# Swaps in a nanobody against an AsnC family regulator

The target is an AsnC family transcriptional regulator from Primorskyibacter.

Target sequence: MTTCVFVQIRCKPGTTYLVADAIALKEIHSELYSTSGEYDLLMKLYIPEGEDVGKFINSHMLDIDGLERTMTTMTFKAF

Starting nanobody binder, numbered sequentially rather than by an antibody scheme: QVQLQESGGGLVQPGGSLRLSCAASGSTSRINLMGWYRQAPGKQRELVAAITYRGYTRYADSVKGRFTISRDNAKNTVYLQMNSLKPEDTAVYYCTARLRGSALRYWGQGTQVTVSS

A model of the two together, with the target as the first chain:
Amino acid sequence: MTTCVFVQIRCKPGTTYLVADAIALKEIHSELYSTSGEYDLLMKLYIPEGEDVGKFINSHMLDIDGLERTMTTMTFKAF
Amino acid sequence: QVQLQESGGGLVQPGGSLRLSCAASGSTSRINLMGWYRQAPGKQRELVAAITYRGYTRYADSVKGRFTISRDNAKNTVYLQMNSLKPEDTAVYYCTARLRGSALRYWGQGTQVTVSS
């Protein structure tokens, strides 16, 4: 079973669209939205079975210009 | 719904060029990502090139420097200029589109590109 994960993304000022396009080109997300509050983007994705969640996210995200910080939320059960 | 129609495929000699086009129709106002994937016999479908509405691009390593993706947002059309074609570029090329903020991805029916002497 794949693991559903949410990633909140904080972007440097003025870079939110740049970061969003970089994510879109990676094609790893199922959903991506701009958000209010401490973070600028919310990404939903499914981690392939057998993959390390942290390694998978970092391998795709670390080269994105404008990315300041991420916070990953694991999920366990859908209701 | 979004419909994608590819054109421009065909038979070409090694070293030749082709230009693929893919026009999107239907509910196209939310399209962000457009691009091209290809599938050769016995291989998995692979990314060739992708482009966002704002014009940011990504290319597979095997095509960098030879292929150029572009788009005309007014026509909802994406293009793939393929230069210096090699036999290993032979595949069915599929257009794809993805909506903003959505898991929905659309595929065209594919167009055959054959590079052979």

All structures here are computer models, and the binding outcomes drawn from them are predictions, not measurements.

## CDR2 and the target helix

The binder's Y56, in the CDR2 loop, rests against L18 and D21 on a target helix. Does the swap Y56M make the binder–target association less stable?

Prediction: No, the modeled association becomes more stable, and this mutant becomes the current lead. M56 keeps both contacts and also reaches the target's A22 and L25. A flexible, nonpolar methionine probably follows this largely hydrophobic helix face better than a rigid ring can.

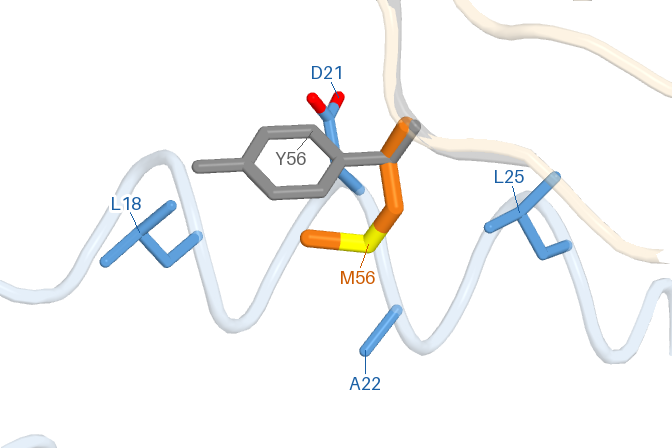
Y56M, with the old side chain in gray, the new one in orange, and target residues L18, D21, A22 and L25 in blue. Dashes in these pictures mark polar contacts in a single prediction; the description keeps to bonds found in a majority of the models.

R58, also in CDR2, lies against the target's L25 and hydrogen bonds to its backbone. If R58L were the only difference from the current lead, would binding remain the same?

Prediction: Yes, it is expected to remain about the same, so R58 stays. Leucine gives up the hydrogen bond but still meets the target's L25, which suggests that the bond adds little.

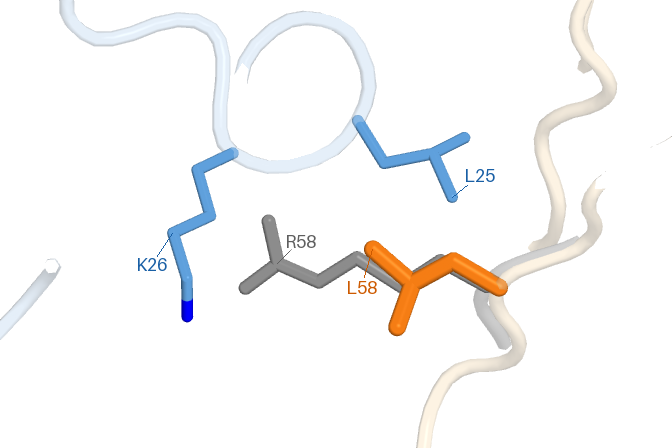
R58L beside target residues L25 and K26.

The binder's I51, in CDR2, only grazes the target's L25. True or false: the I51L mutant binds less tightly than the current lead does.

Prediction: True, predicted binding is weaker, and I51 is kept. L51 has no lasting contact with the target, although the binder's L33 gains one with target L25. These small changes do not readily explain the loss.

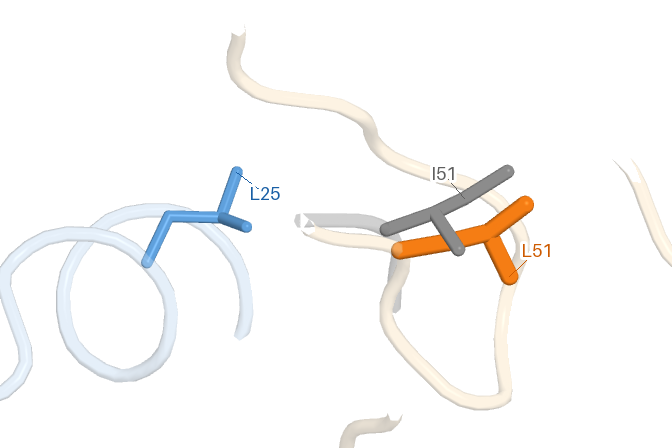
I51L with target residue L25.

T52 in CDR2 hydrogen bonds to the target's D21 and nestles against both D21 and L25. True or false: T52P would boost the binder's affinity for the target.

Prediction: False; computed affinity falls sharply, and T52 remains. The mutant has no reliable modeled position on the target. Proline lacks threonine's hydroxyl and restricts the backbone, so it may both remove the hydrogen bond and distort the loop.

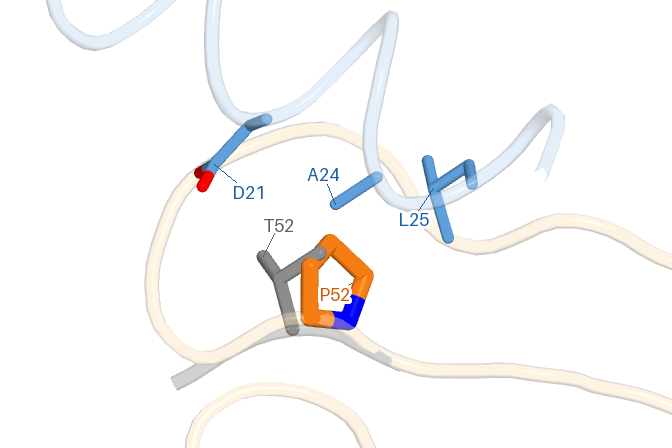
T52P laid onto the current lead's pose, with target residues D21, A24 and L25.

## CDR3 at the target strand, CDR2 at the helix

S102, in the binder's CDR3 loop, brushes S30 and E31 on a target strand. Compare the S102H mutant with the current lead: which binds more tightly?

Prediction: Neither; they look equivalent in the models, and the lead is unchanged. Histidine skims the target's S30, E31 and Y33, apparently too lightly to matter.

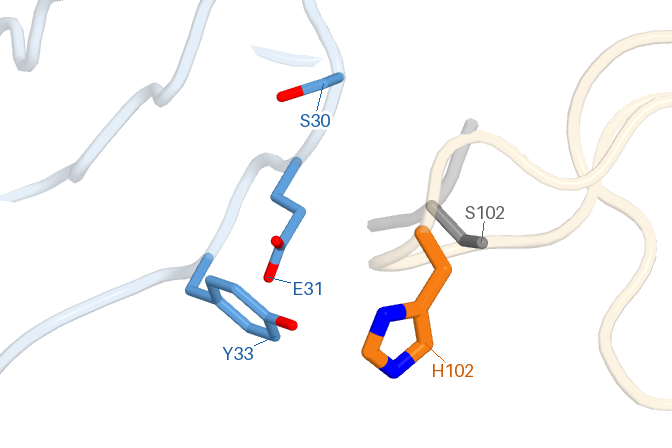
S102H near target residues S30, E31 and Y33.

In CDR2, R58 still contacts the target's L25 and bonds to its backbone. Will R58P let the binder engage the target more strongly?

Prediction: No, it is predicted to engage far less strongly, and the swap is dropped. No convincing bound arrangement emerges. Since leucine loses the same hydrogen bond without penalty, the likely trouble is proline itself, whose ring constrains the backbone and removes its amide hydrogen.

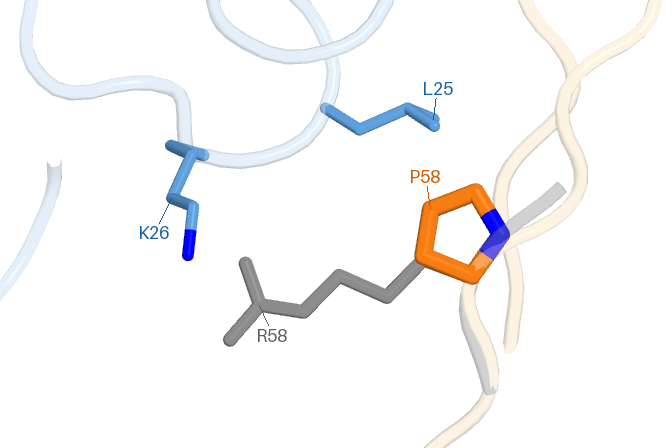
R58P superimposed on the current lead's pose, with target residues L25 and K26.

R98 in CDR3 leans on the target's H29 and hydrogen bonds to that residue's backbone. Does R98T make the association less stable?

Prediction: No, the computed association becomes more stable, and R98T joins Y56M in the current lead. T98 makes no persistent target contact, but the binder's G101 gains a backbone-to-backbone hydrogen bond with target L32. Removing the long arginine may let CDR3 settle more closely along the strand, so the benefit would arise away from the swapped residue.

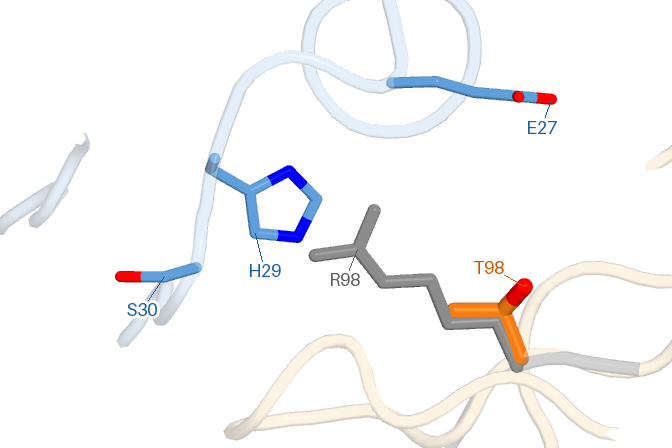
R98T with target residues E27, H29 and S30.

G101 in CDR3 now holds the target's L32 through that backbone bond. If G101P were the only difference from the current lead, would binding remain the same?

Prediction: Yes, modeled binding is about the same, and G101 stays. Proline preserves the bond and adds a contact with the target's Y33, to no clear benefit. The loop's shape here seems compatible with a proline, whose carbonyl can still accept a hydrogen bond.

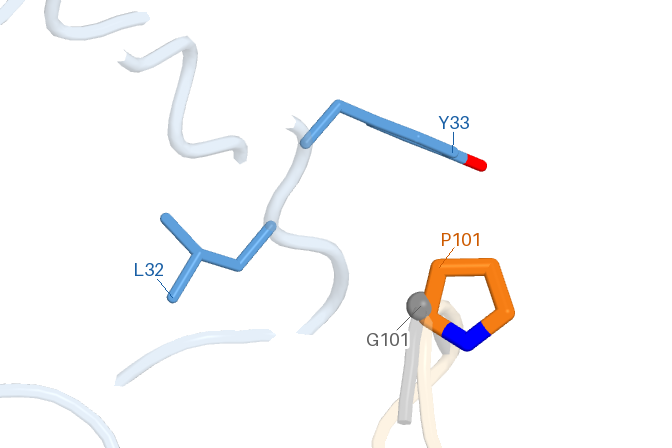
G101P beside target residues L32 and Y33.

In the current lead, CDR3's S102 makes only glancing contact with the target's S30, E31 and Y33. True or false: the S102K mutant binds less tightly than the lead does.

Prediction: False; it is predicted to bind more tightly, and S102K is carried forward. Lysine lies against the target's E31. Its length and positive charge plausibly suit this acidic residue, whereas serine and histidine are shorter and generally uncharged.

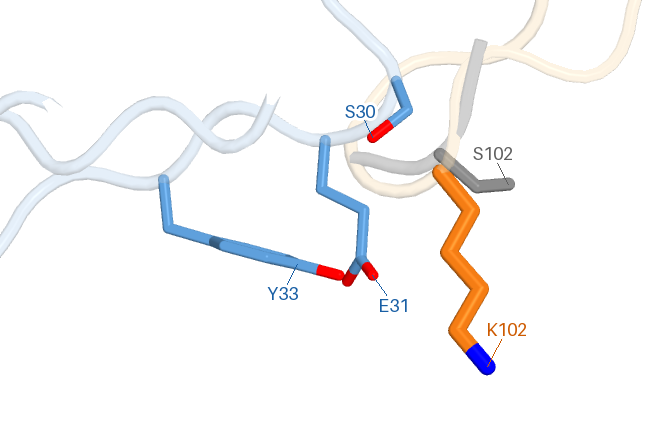
S102K with target residues S30, E31 and Y33.

## The helix face around the target's D21

M56 in CDR2 covers the target's L18, D21, A22 and L25. True or false: M56F would boost affinity.

Prediction: False; predicted affinity goes down, so M56 is retained. Phenylalanine reaches only the target's L18 and D21, as tyrosine does, and the binder's L33 loses its contact with target L25. With both aromatic residues trailing methionine, shape and flexibility seem to matter beyond hydrophobicity alone.

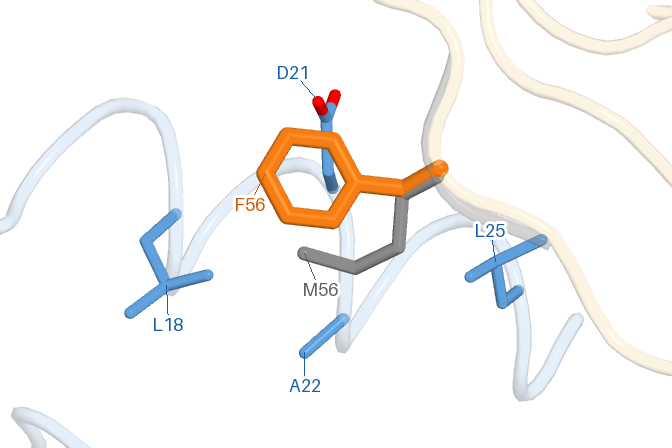
M56F with target residues L18, D21, A22 and L25.

CDR2's T52 sits against the target's D21 and L25, donating a hydrogen bond to D21. Compare the T52N mutant with the current lead: which binds more tightly?

Prediction: The current lead does, by a wide computed margin, and it keeps its place. The mutant cannot be positioned on the target with any certainty. Asparagine can also donate hydrogen bonds, so polarity is probably not enough. Together with the proline result, this points to a need for threonine's compact shape and well-placed hydroxyl.

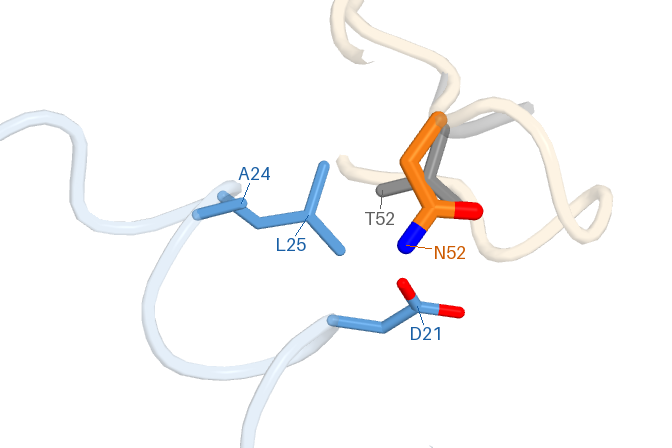
T52N laid onto the current lead's pose, with target residues D21, A24 and L25.

T57 in CDR2 scarcely reaches the target's L25. Will T57D let the binder engage the target more strongly?

Prediction: No, it is expected to engage about as strongly, and T57 stays. Aspartate has the same faint contact, so its charge probably lies too far toward the rim of the interface to have much effect.

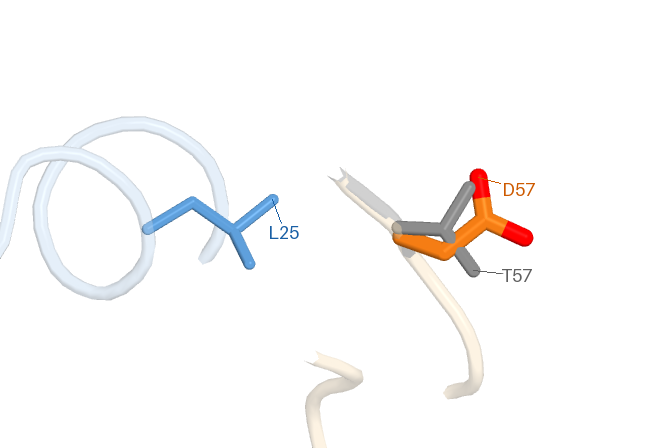
T57D near target residue L25.

R54 in CDR2 rests on the target's Y17 and forms a salt bridge with its D21. Does R54I make the association less stable?

Prediction: Yes, the modeled association becomes much less stable, and R54 is kept. Isoleucine touches the target's D21 but cannot pair with its charge, and the Y17 contact disappears. The binder's N32 gains a hydrogen bond to target D21, apparently a poor substitute for what the long, charged arginine provides.

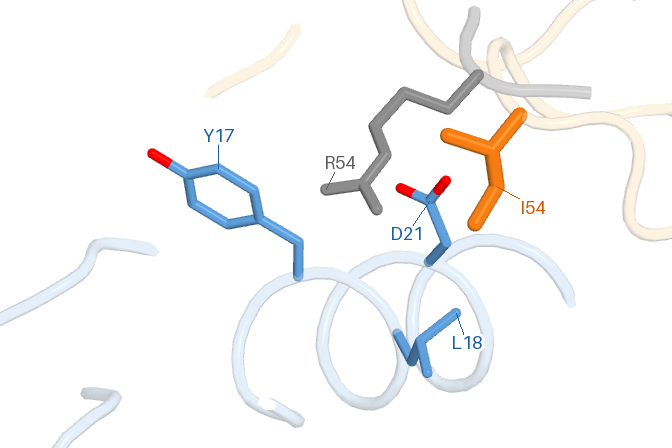
R54I with target residues Y17, L18 and D21.

## The target's surface from L25 to Y33

K102 in CDR3 lies alongside the target's E31. If K102R were the only difference from the current lead, would binding remain the same?

Prediction: Yes, computed binding stays about level, and K102 remains. Arginine keeps the contact and adds a salt bridge to the target's E31, while the binder's R54 loses its bridge to target D21. The two changes may cancel, or either long, positive side chain may simply serve equally well.

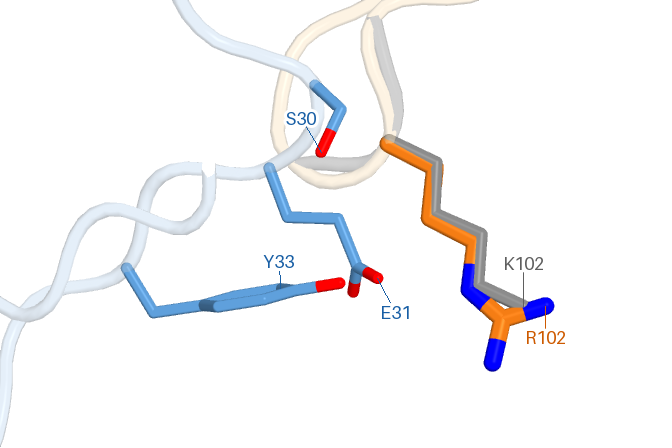
K102R beside target residues S30, E31 and Y33.

CDR2's T57 has just a light touch on the target's L25. True or false: the T57V mutant binds less tightly than the current lead does.

Prediction: False; predicted binding is roughly equal, and the lead is unchanged. Valine replaces a hydroxyl with a methyl group and still only grazes the target's L25. Polar, acidic and nonpolar residues all fare alike here, suggesting that this side chain contributes little.

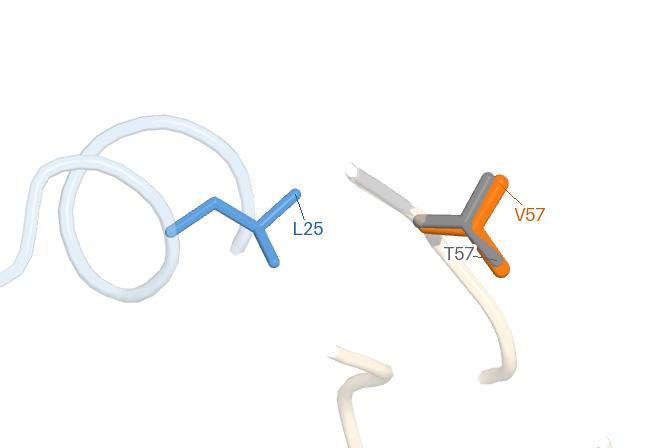
T57V near target residue L25.

R105 in CDR3 forms a salt bridge with E27, in the target loop between helix and strand. True or false: R105N would boost affinity.

Prediction: False; expected affinity drops steeply, and R105 stays. The shorter, neutral asparagine keeps no regular contact with the target, and the binder shifts its position. The salt bridge probably helps fix the orientation of the whole nanobody.

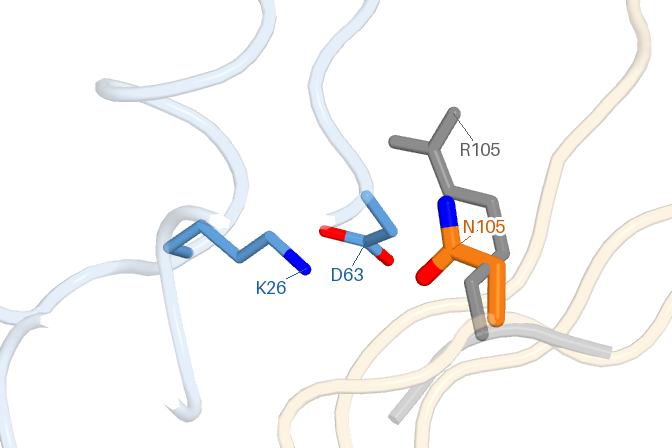
R105N, with the old binder laid onto the new pose and target residues K26 and D63 drawn.

R58 in CDR2 has both its packing contact with the target's L25 and its hydrogen bond to that backbone. Compare the R58G mutant with the current lead: which binds more tightly?

Prediction: Neither; the models rate them about equal, and R58 remains. Glycine hardly meets the target's L25, and the binder's L33 loses its contact with that residue too. Tolerance of both leucine and glycine suggests that this side chain is dispensable, and supports a backbone explanation for the proline result.

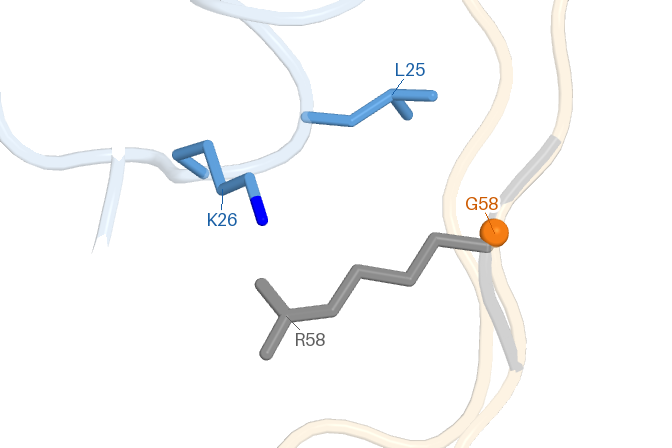
R58G with target residues L25 and K26.

A103 in CDR3 fits against the target's H29 and S30 and shares a backbone-to-backbone hydrogen bond with S30. Will A103N let the binder engage the target more strongly?

Prediction: No, modeled engagement is weaker, and A103 is kept. Asparagine retains these contacts and even adds a hydrogen bond to the backbone of target H29, so the contacts do not explain the loss. Fitting a larger polar group here and stripping away its water might cost more than the new bond returns.

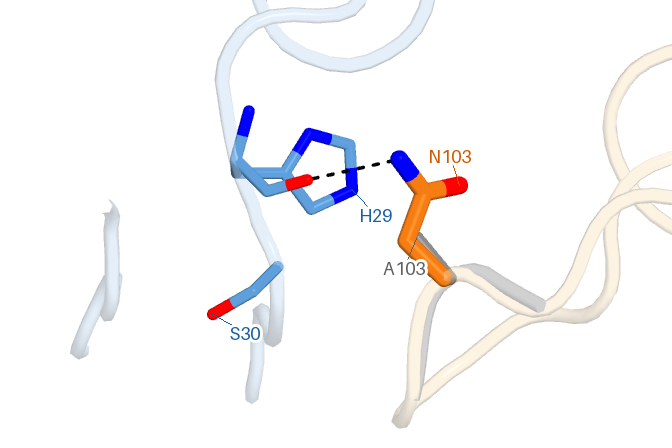
A103N beside target residues H29 and S30.

## The whole interface

The best design overall carries Y56M, R98T and S102K. It is predicted to bind far better than the starting nanobody, and its interface is modeled with confidence.

Final sequence: QVQLQESGGGLVQPGGSLRLSCAASGSTSRINLMGWYRQAPGKQRELVAAITYRGMTRYADSVKGRFTISRDNAKNTVYLQMNSLKPEDTAVYYCTATLRGKALRYWGQGTQVTVSS

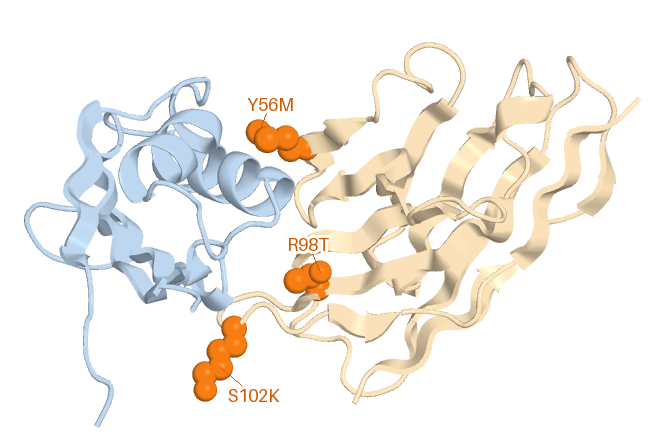
The final complex, with the target in pale blue, the binder in pale orange, and the side chains from Y56M, R98T and S102K as orange spheres.

On the target's helix, the predictions favor a compact hydroxyl-bearing residue, a long positive one and a flexible nonpolar one working side by side. The binder's T52 hydrogen bonds to target D21, and its R54 pairs with the same aspartate while resting on target Y17. Its M56 spreads across the target's L18, D21, A22 and L25.

At the target's E27, they favor a salt bridge from the binder's R105. The binder's L33 and Y37 also contact this glutamate, though no swap tests them. Along the strand, the models favor backbone hydrogen bonds from binder G101 to target L32 and from binder A103 to target S30. The preferred CDR3 has threonine rather than arginine at 98, lysine or arginine at 102 facing target E31, and a small alanine at 103.

The predictions argue against aromatic rings at binder position 56, proline at 52 or 58, asparagine at 52 or 103, leucine at 51, and giving up the arginines at 54 and 105. They leave more freedom at binder position 57, at 58 apart from proline, and at 101, where glycine and proline fare alike.